Our target was a DUF302 domain-containing protein.

Target sequence: MAVIDHGANAKKVGLELPATQLIIFGKPEVGTKLMQAKRTVAIDLPQKMLIWDEGGKTKVAYNDPKVLLARHGAEVPAPMVAKITGLLSKLATGDEQ

Starting binder: MSFEERIRKELRKLAEEMGVDRIEPEKGINGVILDVIFKDPAKQTVDNAVKFVIKRLKLIDRLEKENQ

The two are predicted to dock like this:
């Protein structure tokens, strides 16, 4: 797990950016299986969540695994896609159905 | 209680402890975008939302290890 603080990095070079942080996380057990299905998926792994300030609102964003895998043409079993989607949902909302 | 129900219960407890009021979805073209709303406006910050997500990640990791 890693955190990239884009706001702090902007400050180091004298530029302004509202608070923006990226959380990078993942397990090799999952990531390797995705890359075995389509190697180019590696450019979008590990999974990540972006958290930023937008006009006083605190927003969280993550890539939809279905869209991400489709962009690479990665053929991954539906139960595995659902498992990845469920993890991201639990991290972001805690209660997605 | 199933393992998934246990996870959801613990994640809800964490949200209450950290003062998250609600999380609202938005439409995203290529991804999922959510608004995280805290009960106390003074806590409505990116730092607190990052701490919240990290605590959830650690909690899920711990619960999964216990379930193995």
């Amino acid at each position: 797990m890693a955190v990239i603080d884009h706001g702090a990095n902007a400050k180091k070079v004298g530029l302004e950016l509202p608070a923006t942080q990226l959380i990078i996380f993942g397990k090799p057990e999952v990531g390797t299986k995705l890359m075995q299905a389509k190697r180019t998926v590696a450019i979008d792994l590990p999974q990540k969540m972006l958290i930023w300030d937008e006009g006083g609102k605190t927003k969280v964003a993550y890539n939809d695994p279905k869209v991400l895998l489709a962009r690479h043409g990665a053929e991954v079993p539906a139960p595995m896609v659902a498992k990845i989607t469920g993890l991201l949902s639990k991290l972001a909302t805690g209660d997605e159905q | 209680m199933s393992f998934e129900e246990r996870i959801r219960k613990e994640l809800r407890k964490l949200a209450e402890e950290m003062g998250v009021d609600r999380i609202e979805p938005e439409k995203g073209i290529n991804g999922v975008i959510l608004d995280v709303i805290f009960k106390d406006p003074a806590k409505q910050t990116v730092d607190n939302a990052v701490k919240f997500v990290i605590k959830r990640l650690k909690l899920i990791d711990r619960l999964e290890k216990e379930n193995q």

Every structure and binding outcome you will meet here was predicted by computation, and none was measured.

## G28A/K43E

Against the target, the G28A/K43E form was predicted to perform far worse than the starting binder, our initial working design. Both loop residues had lacked steady target contacts, and the variant could not be placed reliably. Perhaps the loop needed glycine's flexibility, or the charge reversal mattered, but the contacts could not tell us.

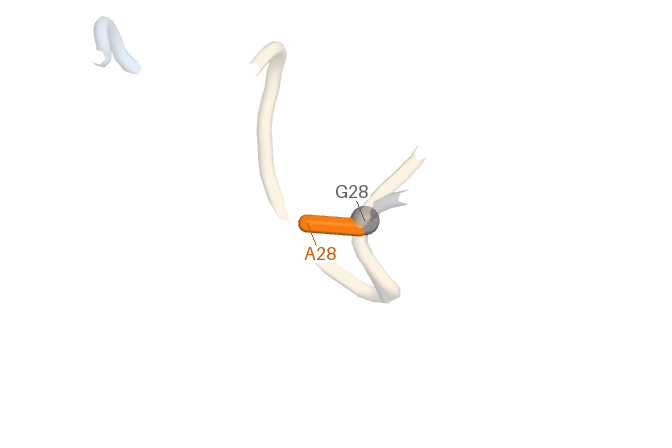
G28A is shown with no target residue close enough to draw; in the close-ups, old side chains are gray, new ones orange and target residues blue. In every panel, a dashed line is a polar contact in that particular model; the text counts only contacts that most of the models share.

## L11W/D61K

Carrying L11W/D61K, the binder formed a weaker predicted interaction than the working design, with an uncertain pose. L11, in helix 1, had rested against the target's K90 and G94, while D61, in helix 2, had formed a salt bridge with its K27. Tryptophan may have been too bulky, or the new lysine may have repelled K27.

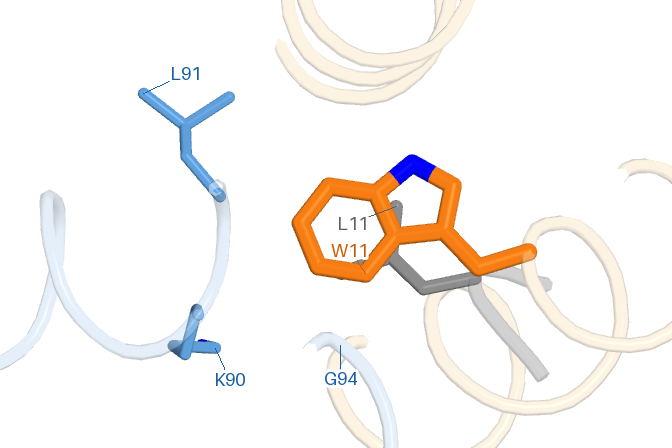
L11W is shown beside the target's K90, L91 and G94.

## L11I/V32I

Upon L11I/V32I, the complex was predicted to form less readily. The binder's I11 still touched the target's G94 but lost K90, possibly because isoleucine branches closer to the backbone than leucine. In strand 2, I32 kept valine's backbone hydrogen bond and packing with the target's Y62. That made position 11 the likelier cause, though we could not separate the changes.

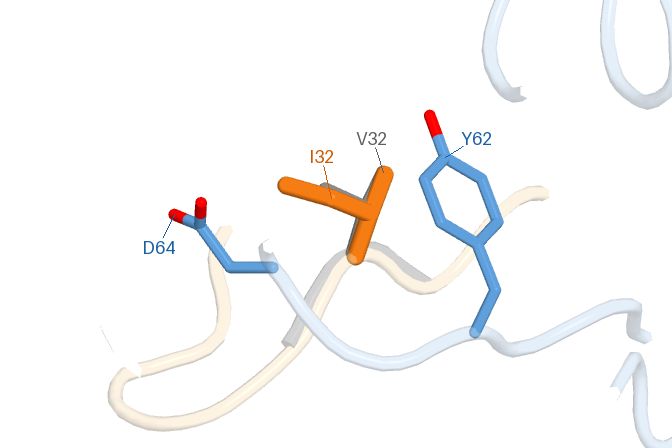
V32I is shown with the target's Y62 and D64.

## E26I

All told, the E26I variant was expected to bind more weakly. The binder's loop glutamate had formed a salt bridge with the target's K59, which isoleucine only grazed. Losing that charge pair was the likely cost.

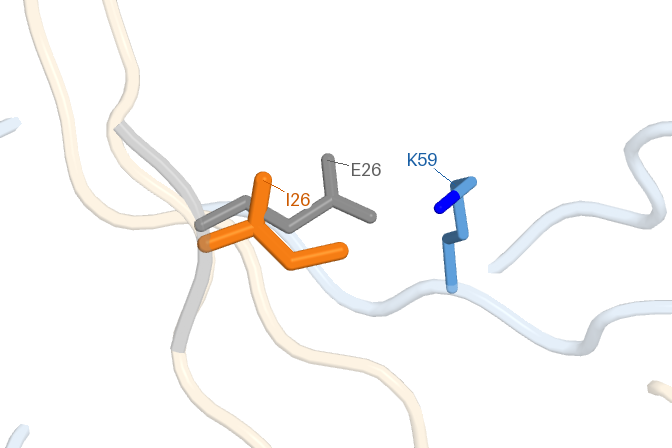
E26I is shown next to the target's K59.

## I23V

The I23V form performed worse than the working design in the prediction. This strand 1 position still touched the target's T93, but with a smaller side chain. Meanwhile, the binder's R56 gained packing with T93 and lost its hydrogen bond to the target's K90 backbone. The extra carbon of isoleucine may have helped fill this corner.

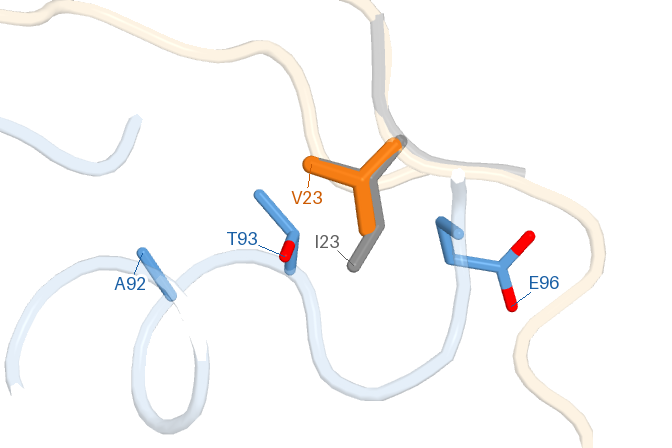
I23V is shown with the target's A92, T93 and E96.

## L57M

With L57M, the predicted interaction about matched that of the working design. Methionine in helix 2 met the same target residues as leucine: M1, F25 and L91. This greasy patch apparently accepted either side chain, and we kept leucine.

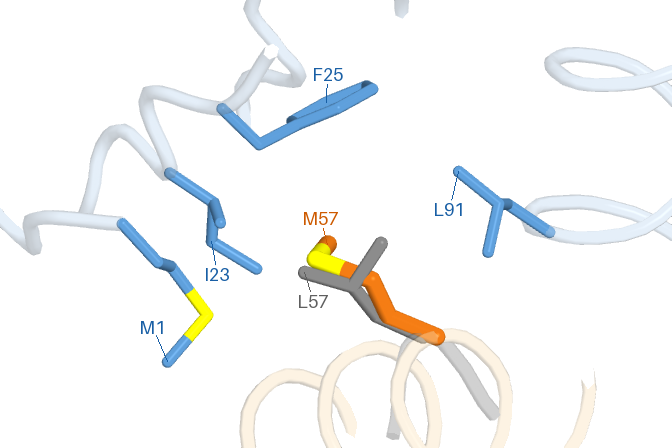
L57M is shown among the target's M1, I23, F25 and L91.

## D47S/V53P

Upon D47S/V53P, the modelled complex formed less readily, and its arrangement was uncertain. In helix 2, D47 had hydrogen-bonded to the target's Q21, and V53 had nestled against its I23 and I51. Proline cannot donate the backbone hydrogen bond a helix needs, so we might suspect it distorted this binding surface.

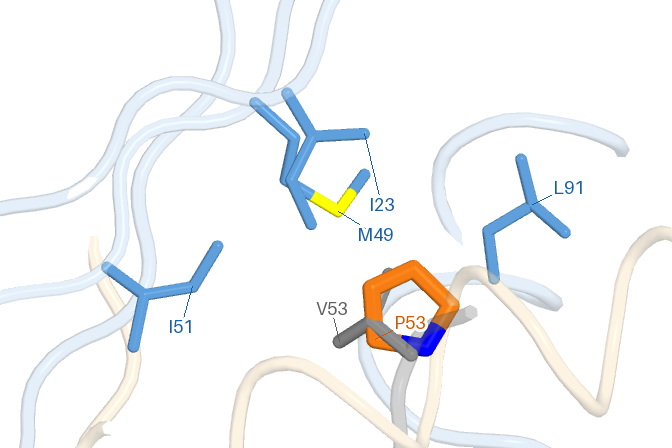
V53P is shown with the target's I23, M49, I51 and L91.

## I7L/D47S

Overall, the I7L/D47S variant was predicted to bind about as well as the working design, and was not kept. The binder's L7 preserved helix 1's contact with the target's K90. S47 lost the bond to Q21, and elsewhere the binder's N30 let go of the target's V67 and R56 lost its bond to K90. The Q21 bond thus seemed dispensable, strengthening our suspicion of proline in the previous variant.

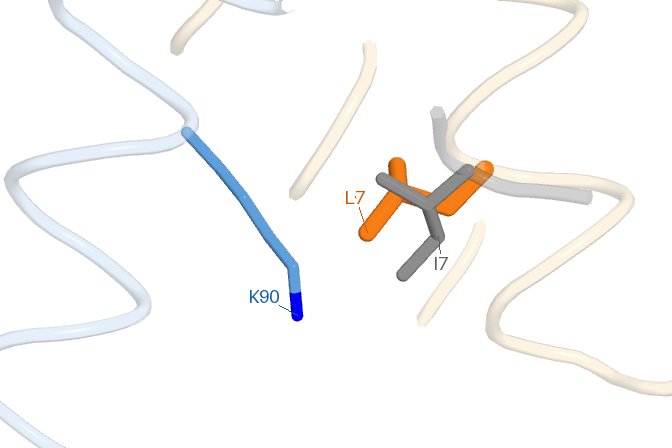
I7L is shown against the target's K90.

## V46I

Against the target, the V46I form was computed to perform worse. In helix 2, valine had fitted among the target's A19, Q21, I51, W52 and D53. Isoleucine picked up T20 but lost W52 and D53, and the binder's L34, D47 and V50 also lost contacts. One added carbon seemed enough to unsettle a snug site.

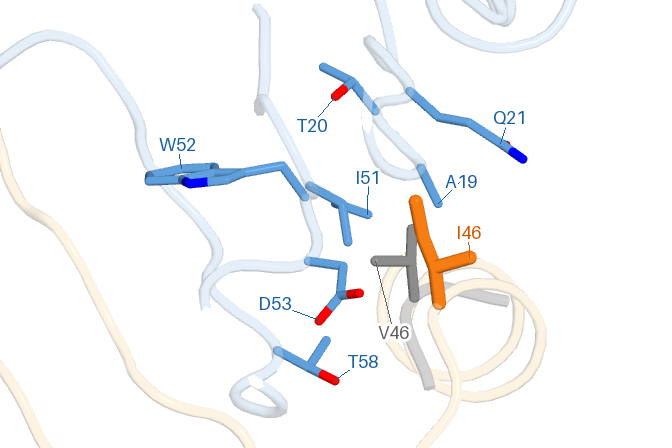
V46I is shown with the target's A19, T20, Q21, I51, W52, D53 and T58.

## I33P

Carrying I33P, the binder had a weaker predicted interaction and no dependable placement. I33 had only brushed the target's W52, K59, V60 and A61, but its neighbours in strand 2 paired with the target's backbone. Proline probably disrupted that strand's shape and hydrogen bonding.

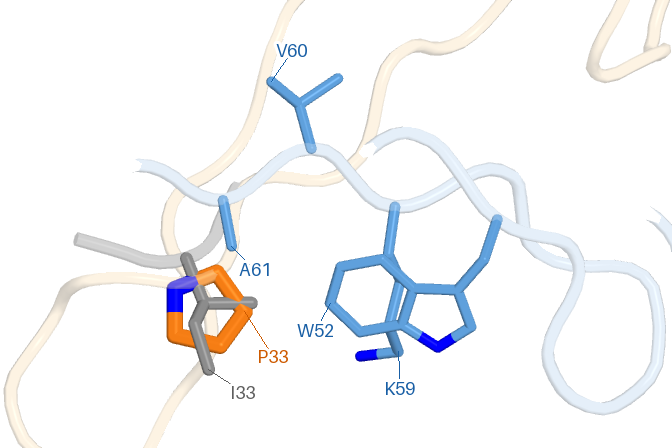
I33P is shown near the target's W52, K59, V60 and A61.

## R56E/I60V

Upon R56E/I60V, the complex was expected to form about as readily, so the working design stood. In helix 2, E56 still touched the target's L91 but lost arginine's hydrogen bonds to the backbone of K90, A92 and T93. The shorter V60 retained only the target's L87, giving up K90 and L91. The contacts did not explain why these losses cost so little.

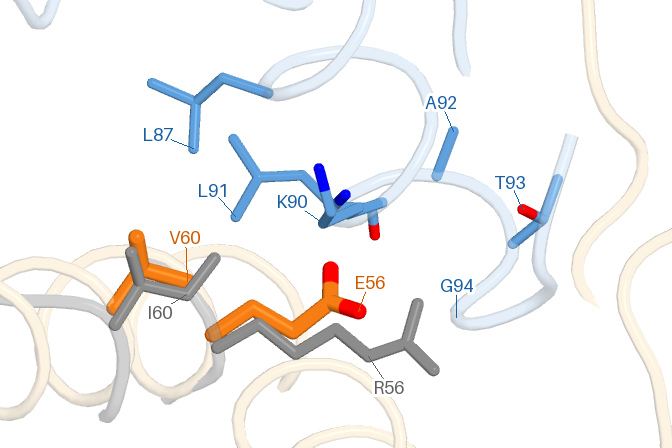
R56E/I60V is shown with the target's L87, K90, L91, A92, T93 and G94.

## I33H

All told, the I33H variant was predicted to bind more strongly, and it became the working design. Where isoleucine had made only glancing contacts, histidine settled against the target's A61. Its flat ring may have fitted this surface better while, unlike proline, leaving the backbone free to pair.

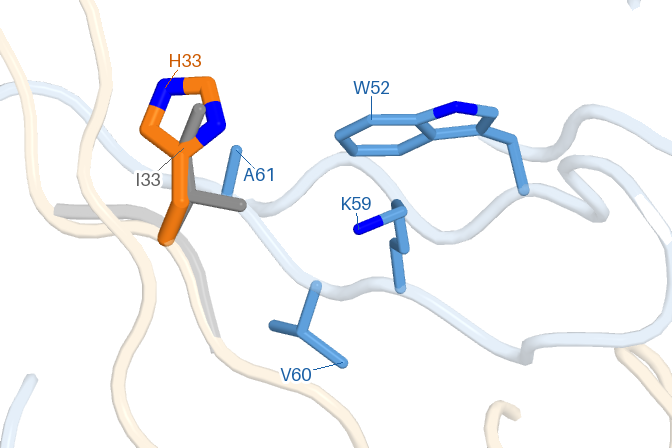
I33H is shown near the target's W52, K59, V60 and A61.

## L34Q/D35Y

The L34Q/D35Y form was predicted to outperform the working design, and we carried both changes forward. Previously, the binder's L34 had paired with the backbone of the target's V60 and touched A92 and T93, while D35 had formed a salt bridge with K59. Now Y35 took over L34's contacts and added packing and a hydrogen bond with the target's Y62. Q34 lay against the target's W52 and A61.

Notice that the strand had slipped by one residue. The binder's H33 replaced V32 as the backbone partner of the target's Y62, and G31 paired with its D64. This register may have let tyrosine cover the surface more fully, though neither change was tested alone.

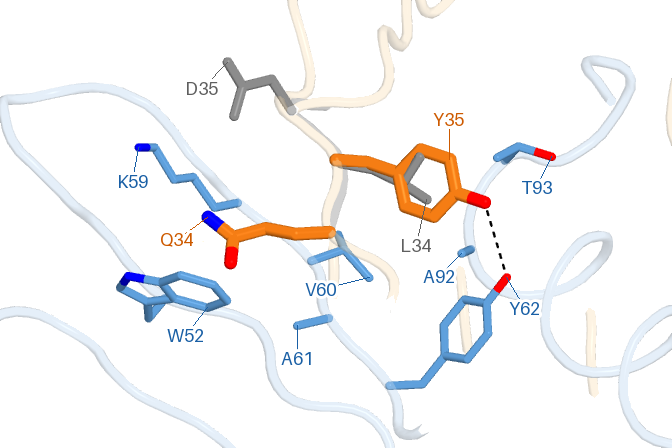
L34Q/D35Y is shown with the target's W52, K59, V60, A61, Y62, A92 and T93.

## R8E

With R8E, the predicted interaction was far weaker than that of the working design. You might have expected a gain, since this helix 1 arginine sat near the target's positive K90. Yet glutamate scarcely reached K90, and the binder lost its contacts from L11 to the target's G94 and from G31 to its D64. Arginine may have helped position the binder in a way that simple charge matching missed.

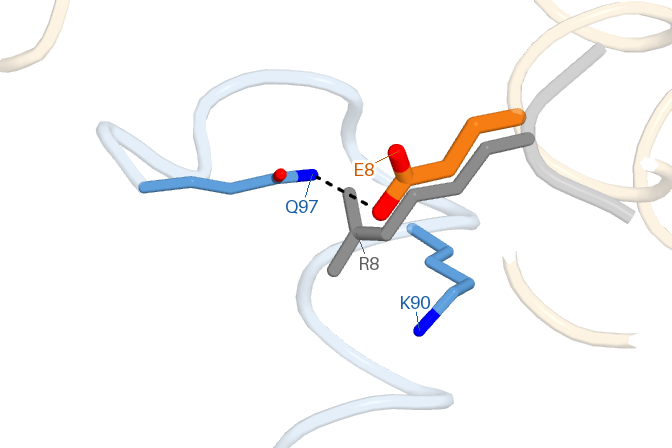
R8E is shown with the target's K90 and Q97.

## I7M/R8N

Upon I7M/R8N, the modelled complex formed far less readily. The binder's M7 kept contact with the target's K90, while N8 only skimmed K90 and D95. The binder's R12 gained a salt bridge to D95, but strand 2 slid back, with V32 again pairing with the target's Y62. Given the previous variant, losing arginine was the likelier cause.

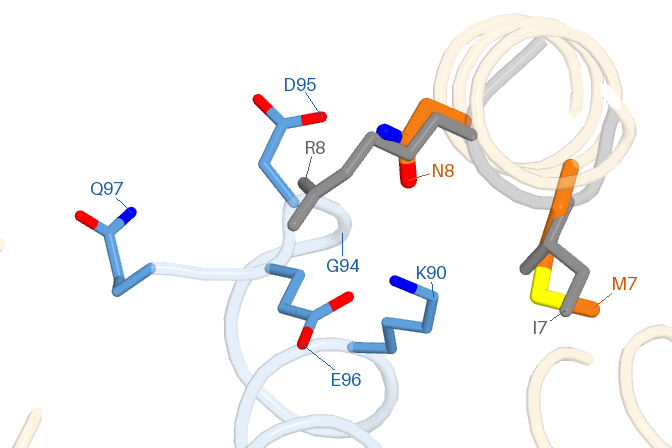
I7M/R8N is shown with the target's K90, G94, D95, E96 and Q97.

## R8Q/L11N

Overall, the R8Q/L11N variant was expected to bind more weakly. The binder's Q8 hardly met the target's D95, and the small, polar N11 gave up leucine's packing with K90 and G94. Again, V32 displaced H33 as the backbone partner of the target's Y62. Either change could have contributed, although every variant lacking R8 had now fared worse.

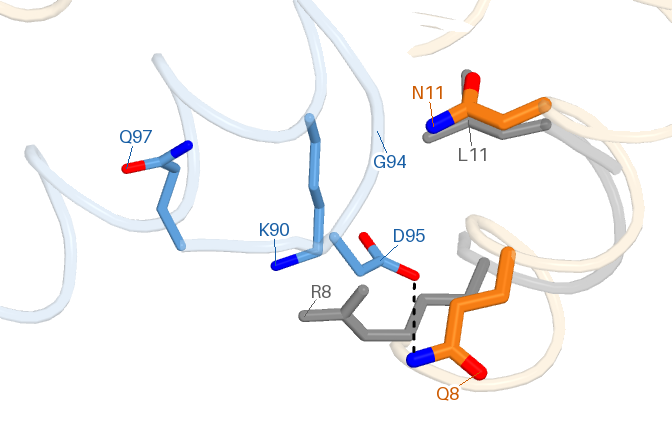
R8Q/L11N is shown with the target's K90, G94, D95 and Q97.

## L11K/Q34M

Against the target, the L11K/Q34M form was predicted to perform on a par with the working design, which we retained. The binder's K11 traded leucine's packing for hydrogen bonds to the target's K90 and T93 and a salt bridge with D95. M34 left the target's W52 and A61 to pair with V60 and touch Y62 and A92, restoring the original strand register. Gains and losses may have balanced.

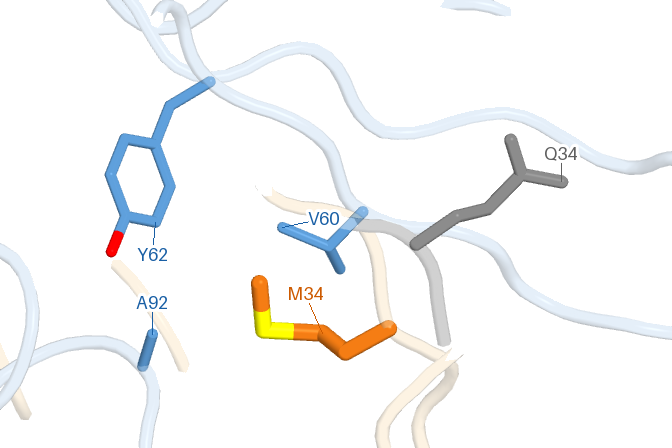
Q34M is shown with the target's V60, Y62 and A92, with the old binder laid onto the new pose.

## K39M/D61E

Carrying K39M/D61E, the binder formed a far stronger predicted interaction, and both changes were kept. Position 39, in strand 2, had no steady target contact before or after. In helix 2, E61 only grazed the target's K27, where aspartate had formed a salt bridge. Elsewhere, the binder's I54 gained contact with the target's I23, and R56 lost its bond to A92. These shifts did not explain so large a gain. Glutamate favors helices more than aspartate does, which may have helped, but we could credit neither change alone.

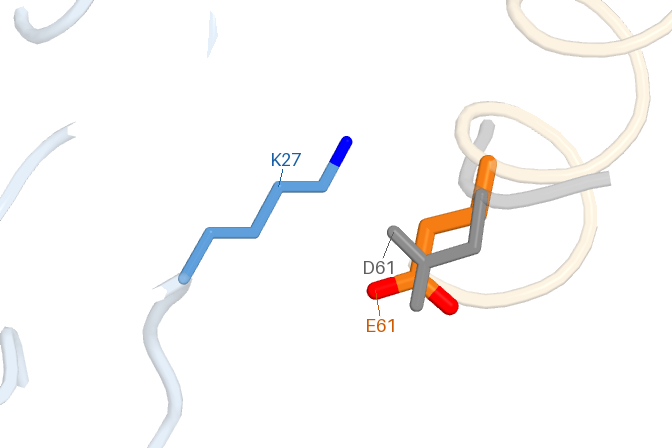
D61E is shown beside the target's K27.

## What the predictions favored

The best design overall carried I33H/L34Q/D35Y/K39M/D61E. It had a confidently modelled interface and was predicted to bind far better than the starting binder.

Final binder: MSFEERIRKELRKLAEEMGVDRIEPEKGINGVHQYVIFMDPAKQTVDNAVKFVIKRLKLIERLEKENQ

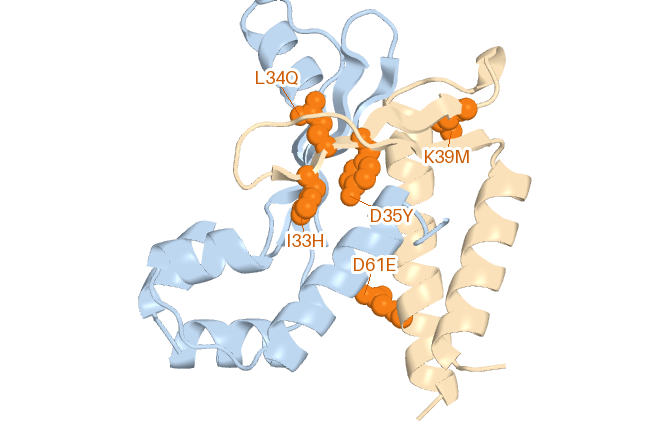
The final complex is shown with the target in pale blue, the binder in pale orange and the side chains that differ from the start as orange spheres.

So what did this target want? First, the predictions favored a binder strand paired with its backbone at T58, V60, Y62 and D64. Histidine suited binder position 33, and Q34 with Y35 placed an aromatic ring against the target's Y62, A92 and T93.

Second, they favored a hydrophobic face on helix 2. The binder's V46, V50, V53 and I54 covered the region around the target's I23 and I51, with valine preferred to isoleucine at 46. Leucine or methionine served at 57, against the target's F25 and L91.

Around that core, they favored keeping the binder's R8 near the target's D95, L11 against K90 and G94, I23 against T93, and the acidic E26 opposite K59. M39 and E61 were favored as a pair, while the side-chain hydrogen bonds of D47 and R56 appeared negotiable.

Finally, the predictions argued against proline in the pairing strand or binding helix, and against replacing R8. They also counselled caution with G28A/K43E and L11W/D61K, where the cost could not be traced to a single change.